# Interface edits in a nanobody designed against a bacterial HEPN domain protein

The starting design is a 120-residue nanobody that sits against helices and adjoining loops of a bacterial HEPN domain-containing protein, using its three binding loops (CDR1 to CDR3) and part of its framework. All structures and outcomes here are computed, and none has been confirmed by experiment.

Target sequence: MNKKVEPSVAEEWLKIARKDWQRIGRNLRAHDLEAGAFFLQQSLEKYLKAFLLSQEWKLRKIHELDALLDEALRHDPALEVFRDLCERVSGYYFAERYPPLGAFDLDPEDLREDLKAARSFVKTMFPDEKLGRS

Starting nanobody: QVQLVESGGGLVQAGGSLRLSCAASGSTSGISVMGWYRQAPGKQRELVAAINRDGDLPYGDFVKGRFTISRGNAKNTVYLQMNSLSVEDTAVYYCAAKTLVAFISYKTYWGQGTQVTVSS

Here is the predicted structure of the unmutated complex.
């Protein structure tokens, strides 16, 4: 029987992933699509790192979602279905940092669909995670 | 601490149907999701369908409309109804369960697999 363990680094990353997740909804309600998309990227990056650390992954300096996904597939190959999501959401990081050059023409419908896929992604990594009402 | 027993595999004619069952025993109260994976010769193990505690099917379904996962009355049993089978569905089918074993940590338990062979 395992003894109770102190809060792990994985748990700390999960806490900050949850904070960024809540910021998605707040920004979307304020009609700030770019900020909402940015926090979607931030939240998924942190959820992926929390997942990897919970699988005894040794922390590495990887920031791109598709690269983090490559690491995660070694632990759960079911995550491959989220590759297109990871590639698309990686670009949302730049929505707040660069002037619009046509590459980040956000449609609220597209972001809503990405958020639906992101829910599934998080629930695949953490089946008991509560992300609010669907 | 979770044992998974698959049944229902076998030889079936193309176009036919098959129903797989998986029963979980042991320390089952912590099971968060149960599902089915398959592995054809020379290929990686891939997700077929999964069902969580709430009945959500959040995972992709690359067998689109042909396979249905359901939960039995006892909640420790899941079924995979496979319809319109083709030779490409030939594989070993594995039941899997993810259980919460520590703070935010999940462990995946696997069954031994059941062979499904589809003849043309």

Residues are numbered sequentially along each chain, not by an antibody scheme. The target loop from Phe126 to Asp128 meets the nanobody's Ser32, Val33, Arg53 and Tyr106. In CDR3, Phe103 and Ile104 lie against the target helix bearing Ala10, Glu11 and Leu14, while Lys98 pairs with target Asp76. Framework residues Tyr37 and Leu47 cover target Ala78.

Each variant is made from, and compared with, the best design so far, called the baseline. Edited residues always belong to the nanobody, and the residues they contact belong to the target.

## 1. Positions 32 and 106

This variant has tyrosine in place of Ser32 and leucine in place of Tyr106. Both original residues rest on Pro127 and hydrogen-bond to Asp128, and Tyr106 also lies against Phe126. Computed binding goes down, and no reliable binding mode emerges. Leucine cannot supply the tyrosine's side-chain hydrogen bonds, a plausible cause, although added bulk at 32 may contribute.

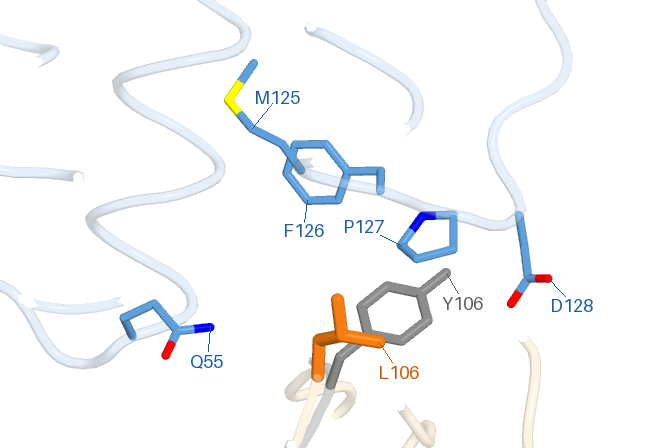
Leucine in place of Tyr106 near target Phe126 to Asp128, overlaid on the baseline pose, with the old side chain gray, the new one orange and target residues blue. In every panel, a dashed line is a polar contact in that particular model; the text follows the consensus of the predictions, so the two can differ.

## 2. Positions 98 and 104

The edits are serine in place of Lys98, which forms a salt bridge with Asp76 and a hydrogen bond to the Thr124 backbone, and valine in place of Ile104, which touches Ala10 and Leu14. The variant is expected to be a weaker binder, and its placement is uncertain. Serine lacks lysine's charge and reach, and valine offers less nonpolar surface, so either could be responsible.

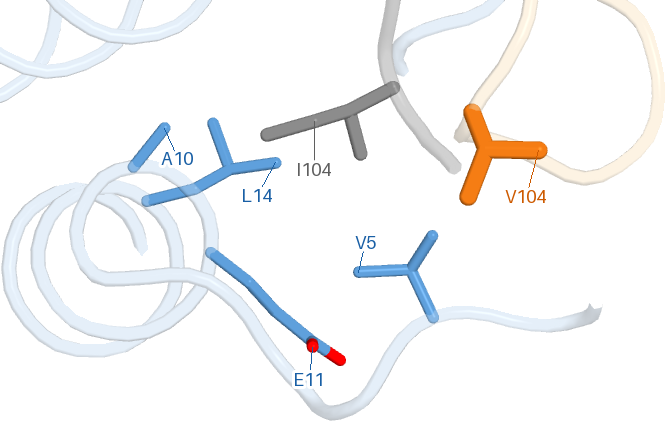
Valine in place of Ile104, overlaid on the baseline pose beside target Ala10, Glu11 and Leu14.

## 3. Positions 58 and 106

Histidine in place of Pro58, which grazes Phe82 and Ser120, accompanies aspartate in place of Tyr106, which lies along Phe126 to Asp128. The pair is predicted to be harmful. No dependable pose results, but losing the ring and bringing a negative charge near Asp128 are both likely to be unfavorable.

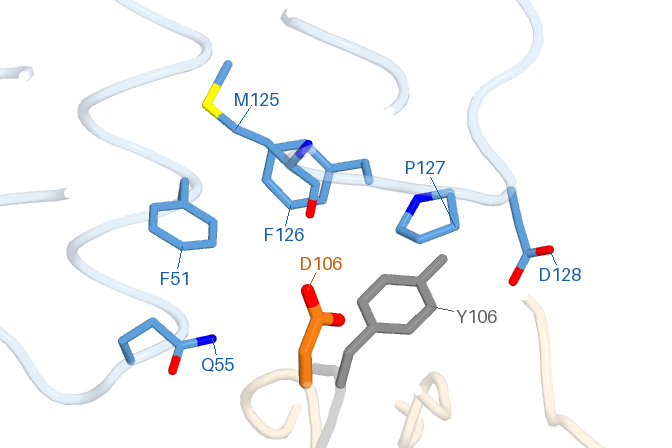
Aspartate in place of Tyr106, overlaid on the baseline pose beside target Phe126, Pro127 and Asp128.

## 4. Positions 98 and 103

Here asparagine stands in place of Lys98, the partner of Asp76 and Thr124, and leucine in place of Phe103, which leans on Glu11. The modelled interaction gets weaker, with no well-defined complex. Short, neutral asparagine cannot keep the salt bridge, which may explain the result, though the leucine is not tested separately.

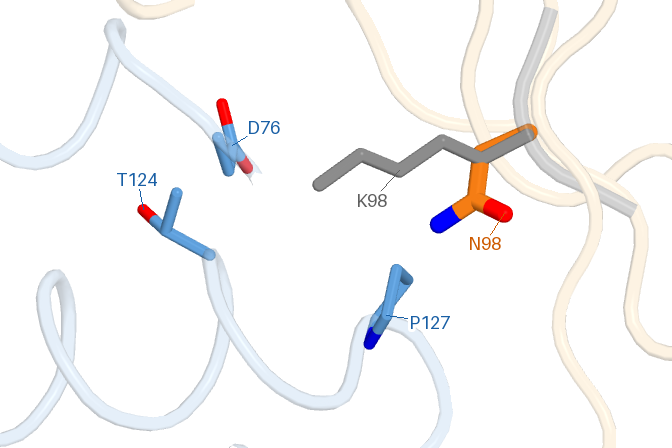
Asparagine in place of Lys98, overlaid on the baseline pose with target Asp76, Thr124 and Pro127.

## 5. Positions 59 and 105

The variant carries asparagine in place of Tyr59 and glycine in place of Ser105. The tyrosine only brushes Lys123 and Thr124, as the serine does Ser54. Computed binding falls, and the nanobody cannot be placed with confidence. Such light contacts do not explain the loss, although glycine might loosen CDR3.

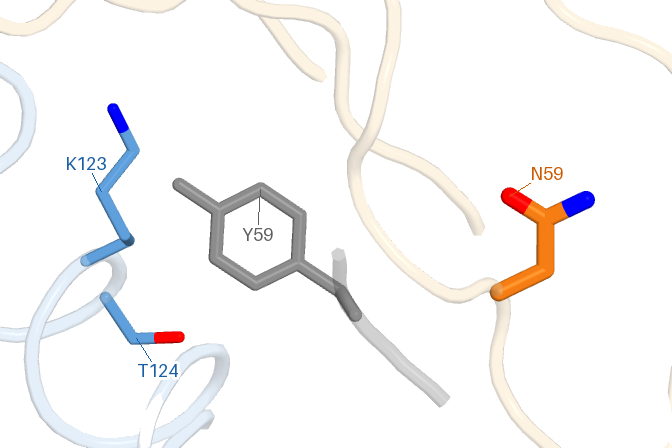
Asparagine in place of Tyr59, overlaid on the baseline pose near target Lys123 and Thr124.

## 6. Positions 59 and 105

The same sites now take arginine in place of Tyr59, at the edge of Lys123 and Thr124, and asparagine in place of Ser105, beside Ser54. A weaker binder is expected, and its orientation is unresolved. Arginine might be repelled by Lys123, but neutral asparagine at 59 also accompanies a decline, so loss of the ring is another possibility.

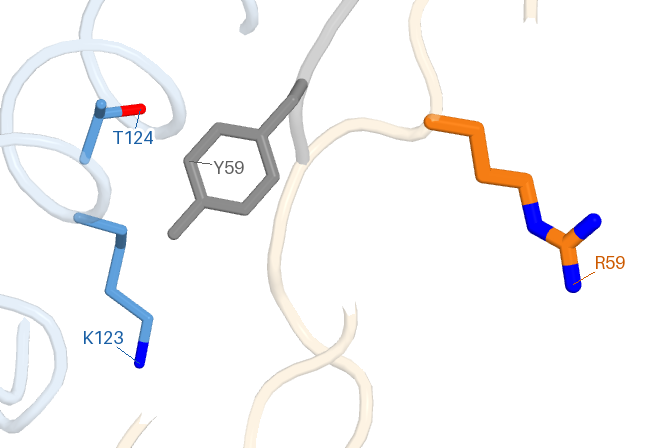
Arginine in place of Tyr59, overlaid on the baseline pose near target Lys123 and Thr124.

## 7. Positions 104 and 105

Arginine in place of Ile104, which sits on Ala10 and Leu14, is combined with leucine in place of Ser105, which just reaches Ser54. These edits are predicted to be harmful and give no trustworthy pose. A long, charged side chain probably suits the nonpolar patch poorly, even with Glu11 nearby.

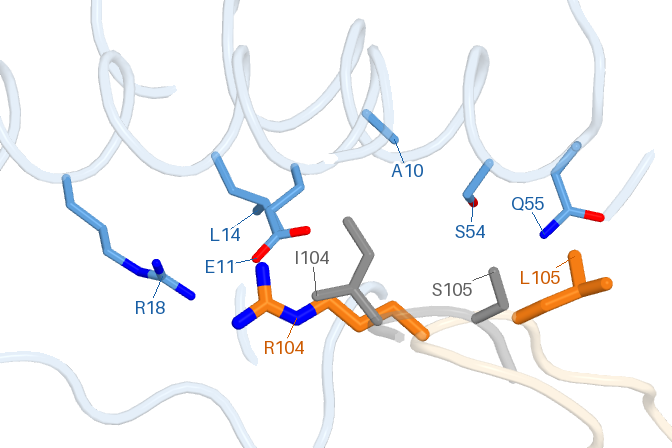
Arginine in place of Ile104 and leucine in place of Ser105, with target Ala10, Glu11, Leu14 and Ser54.

## 8. Positions 103 and 105

This variant has proline in place of Phe103, which leans on Glu11, and threonine in place of Ser105, which grazes Ser54. Computed binding goes up sharply, and both edits enter the baseline.

Pro103 hardly meets Glu11, and Thr105 only brushes Ser54 and Gln55, but the nanobody's Tyr106 gains a backbone hydrogen bond to Gln55. Proline and beta-branched threonine both restrict the backbone, so the gain may come from holding CDR3 in a suitable shape. Neither edit can be credited alone.

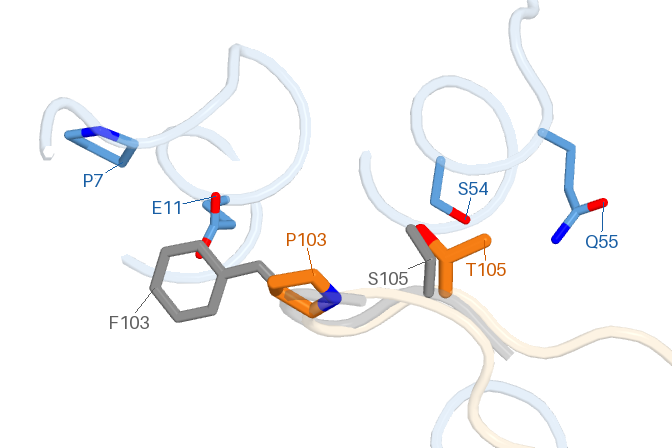
Proline in place of Phe103 and threonine in place of Ser105, with target Pro7, Glu11, Ser54 and Gln55.

## 9. Positions 58 and 105

The edits are isoleucine in place of Pro58, which now has no consistent contact, and leucine in place of Thr105, which skims Ser54 and Gln55. The modelled interaction gets stronger, and both are carried forward.

Ile58 settles against Val81 and Phe82, and Leu105 against Ser54. Elsewhere in the nanobody, Asp56 gains a salt bridge with Lys123, while Tyr59 leaves Thr124 and Tyr106 loses its bond to Gln55. Covering the nonpolar Val81 and Phe82 plausibly outweighs those losses.

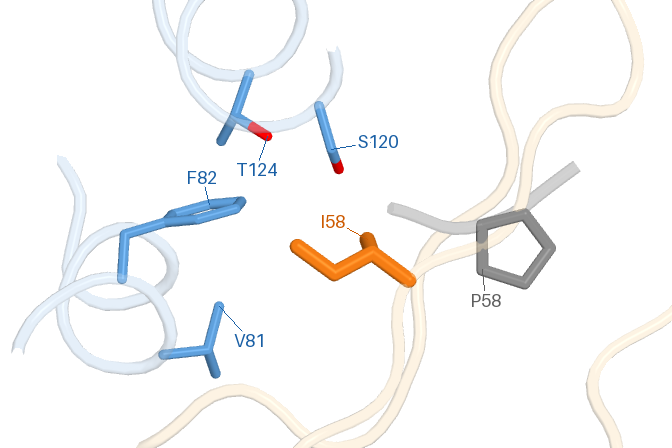
Isoleucine in place of Pro58, with target Val81, Phe82, Ser120 and Thr124.

## 10. Positions 52 and 104

Aspartate in place of Asn52, which lightly touches Lys123, comes with valine in place of Ile104, which now contacts Ala10, Glu11, Leu14 and Phe126. The variant is expected to be a weaker binder. Asp52 pairs with Lys123, but the nanobody's Asp56 loses that partner, suggesting little net gain. Valine keeps Glu11 and Phe126 but falls short of Ala10 and Leu14, a likely cost.

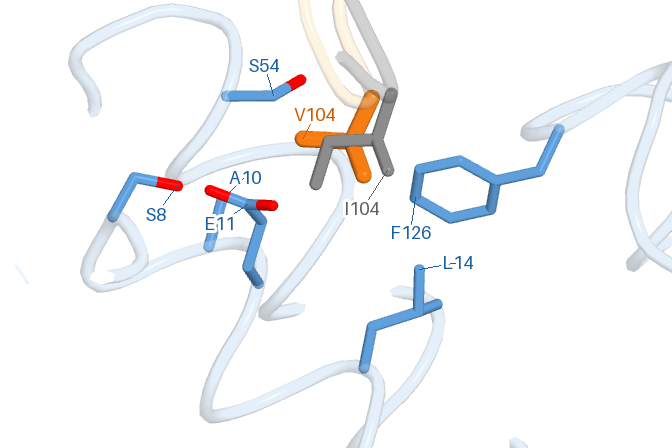
Valine in place of Ile104, with target Ala10, Glu11, Leu14 and Phe126.

## 11. Positions 33 and 52

Here alanine stands in place of Val33, which rests on Pro127, and proline in place of Asn52, at the fringe of Lys123. Computed binding goes down. Both contacts persist, yet other nanobody residues shift: Tyr37 loses Pro77, Ile58 loses Val81, and Asp56 loses its salt bridge with Lys123, to which Asp54 gains a backbone hydrogen bond. Proline may distort CDR2.

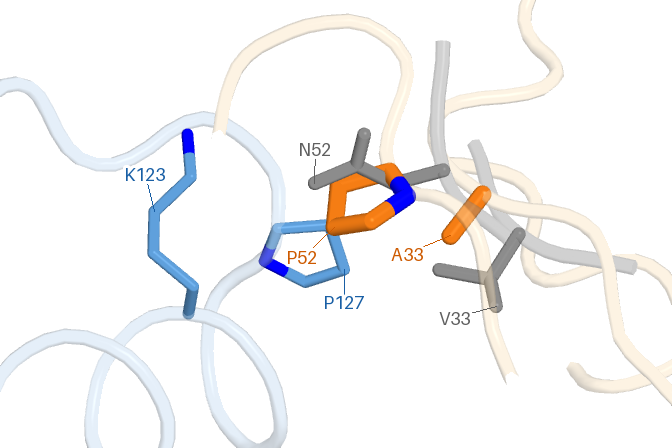
Alanine in place of Val33 and proline in place of Asn52, with target Lys123 and Pro127.

## 12. Positions 58 and 98

The variant carries valine in place of Ile58, which covers Val81 and Phe82, and histidine in place of Lys98, which engages Asp76, Thr124 and Pro127. The modelled interaction gets much weaker, leaving no credible binding mode. Histidine is shorter than lysine and mostly uncharged, so it probably forfeits the salt bridge, while valine may cover less surface.

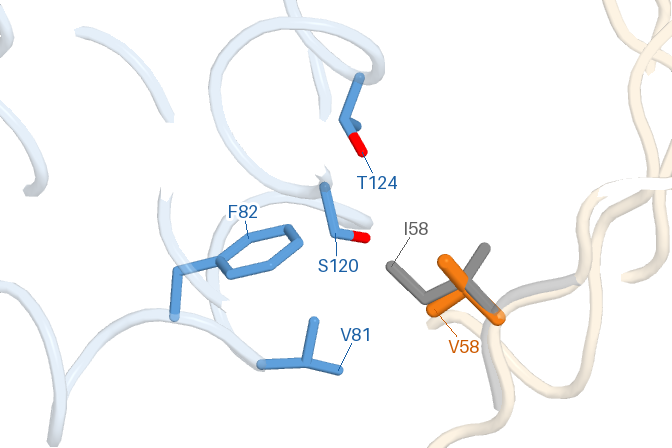
Valine in place of Ile58, overlaid on the baseline pose near target Val81 and Phe82.

## 13. Positions 104 and 106

Histidine in place of Ile104 is paired with valine in place of Tyr106. The isoleucine spans the Ala10 helix and Phe126, and the tyrosine follows the loop from Phe126 to Asp128. The combination is predicted to be very harmful, and the pose becomes uncertain. A polar ring on a largely nonpolar patch and the loss of tyrosine's bonds to Asp128 could both contribute.

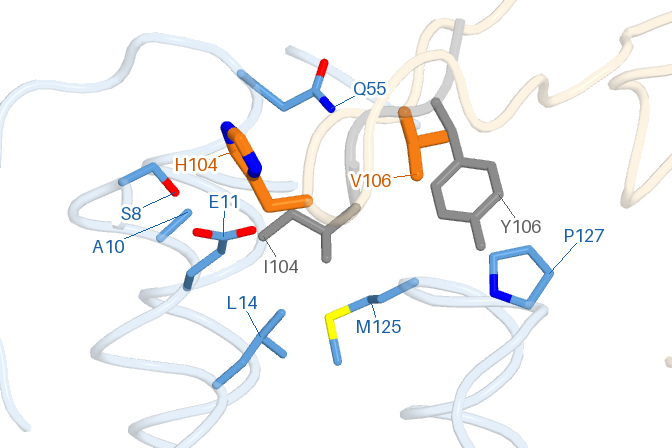
Histidine in place of Ile104 and valine in place of Tyr106, with target Ala10, Leu14, Gln55 and Pro127.

## 14. Positions 98 and 106

The edits are leucine in place of Lys98, the partner of Asp76 and Thr124, and glutamine in place of Tyr106, which holds the Asp128 loop. Computed binding drops steeply, with no reliable arrangement of the chains. Leucine has no charge to offer Asp76, and glutamine, although able to hydrogen-bond, probably cannot replace a flat ring.

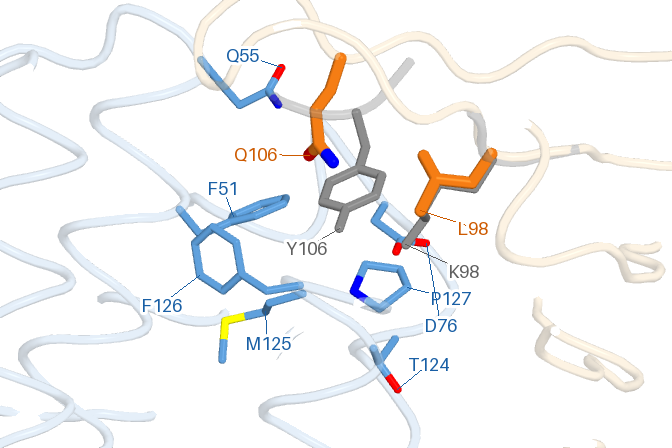
Leucine in place of Lys98 and glutamine in place of Tyr106, overlaid on the baseline pose with target Asp76, Thr124, Phe126 and Pro127.

## 15. Positions 33 and 105

This variant has alanine in place of Val33, which touches Pro127, and threonine in place of Leu105, which lies against Ser54. It is expected to be a stronger binder and becomes the baseline.

Ala33 still reaches Pro127. Thr105 only skims Ser54 and Gln55, but the backbone hydrogen bond from the nanobody's Tyr106 to Gln55 returns, suggesting that threonine helps position its neighbor. The result also hints that proline, more than alanine, is the liability in variant 11.

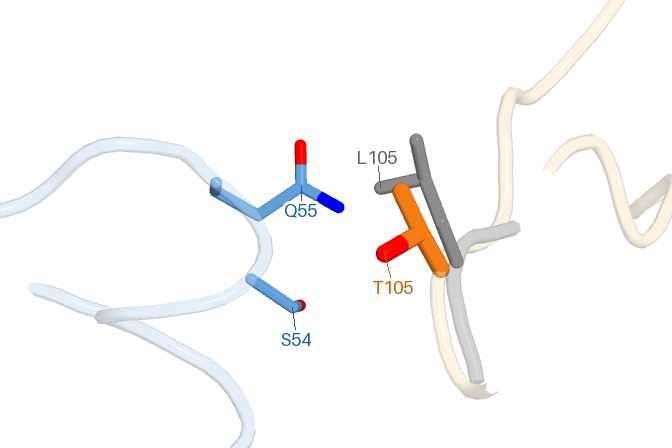
Threonine in place of Leu105, with target Ser54 and Gln55.

## 16. Positions 56 and 104

Glutamine in place of Asp56, which pairs with Lys123, accompanies leucine in place of Ile104, which contacts Ala10, Glu11, Leu14 and Phe126. The modelled interaction gets far weaker.

Gln56 touches Lys123 without a salt bridge. Leu104 keeps the isoleucine's partners and adds a backbone hydrogen bond to Ser54. However, the nanobody's Tyr37, Asp54 and Tyr106 lose polar links to Asp76, Lys130 and Gln55, respectively. The missing charge or the altered branching may shift the whole interface.

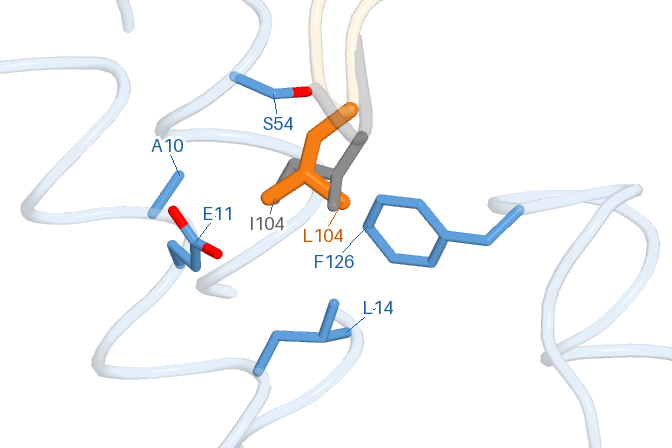
Leucine in place of Ile104, with target Ala10, Glu11, Leu14, Ser54 and Phe126.

## 17. Positions 32 and 56

Tyrosine stands in place of both Ser32, which contacts Pro127 and hydrogen-bonds to Asp128, and Asp56, the partner of Lys123. Computed binding goes down.

Tyr32 lies on Pro127 and Asp128, while Tyr56 touches Lys123 and hydrogen-bonds to Ser120. The nanobody's Asn52 gains contacts with Lys123 and Pro127, but its Asp54 loses Lys130, and positions 32, 53 and 106 each lose a polar link to Asp128. The added packing apparently fails to repay those losses.

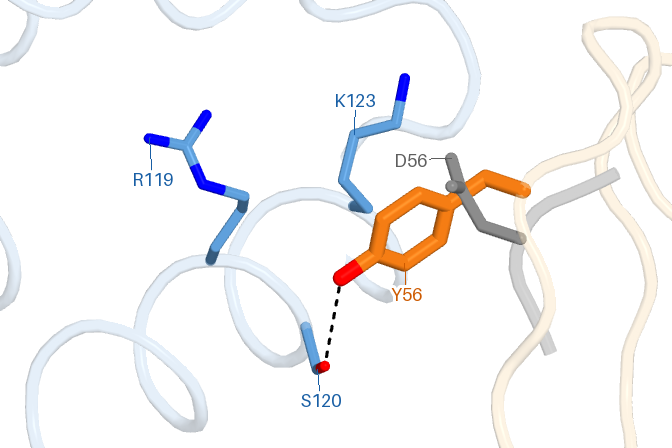
Tyrosine in place of Asp56, with target Arg119, Ser120 and Lys123.

## 18. Positions 104 and 105

The variant carries phenylalanine in place of Ile104, which spans Ala10, Glu11, Leu14 and Phe126, and leucine in place of Thr105, which brushes Ser54 and Gln55. A much weaker binder is expected.

Phe104 retains only Glu11 and Leu14, and Leu105 meets Ser54. The neighboring Tyr106 loses its bond to Gln55 and its packing against Asp128. Because Leu105 is tolerated in variant 9, a poorly fitting ring is the likelier main cause.

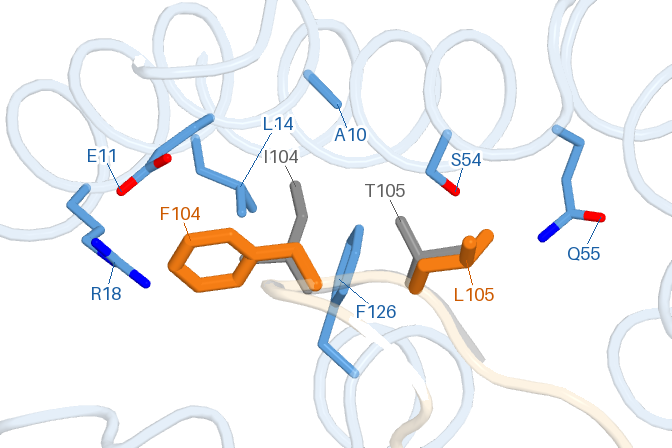
Phenylalanine in place of Ile104 and leucine in place of Thr105, with target Ala10, Leu14, Ser54 and Phe126.

## The best design and what the predictions favor

Variant 15 is the best overall, with a confidently modelled interface and far stronger predicted binding than the start. It has alanine in place of Val33, isoleucine in place of Pro58, proline in place of Phe103 and threonine in place of Ser105.

Final nanobody: QVQLVESGGGLVQAGGSLRLSCAASGSTSGISAMGWYRQAPGKQRELVAAINRDGDLIYGDFVKGRFTISRGNAKNTVYLQMNSLSVEDTAVYYCAAKTLVAPITYKTYWGQGTQVTVSS

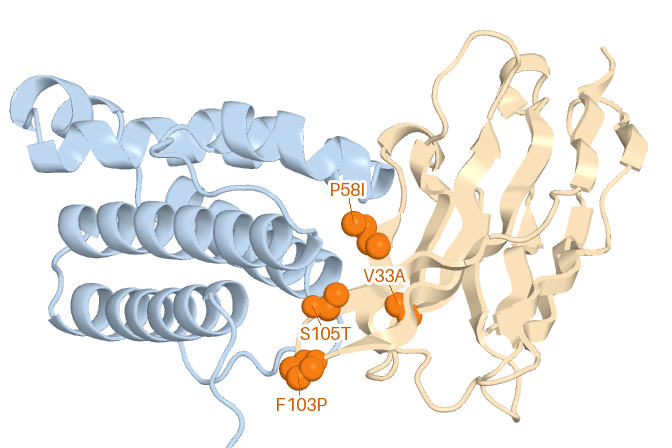
The final complex, with the target pale blue, the nanobody pale orange and side chains that differ from the start as orange spheres.

Since the edits come in pairs, preferences at single positions are inferences. The predictions favor a CDR3 with a long positive side chain at 98 for target Asp76, isoleucine at 104 between the Ala10 helix and Phe126, and tyrosine at 106 along the Asp128 loop. Proline at 103 and threonine at 105 appear to support that arrangement while making little contact themselves.

In CDR2, they favor a nonpolar isoleucine at 58 over target Val81 and Phe82, arginine at 53 opposite Asp128, and aspartates at 54 and 56 near Lys123, with Asp54 also reaching Lys130. Small residues at 32 and 33 suffice against target Pro127, while framework Tyr37 and Leu47 cover Ala78.

The predictions argue against removing the charges at 56 and 98 or the tyrosines at 59 and 106, and against bulk at 32 or proline at 52. They also disfavor replacing Ile104, even with residues as similar as valine or leucine.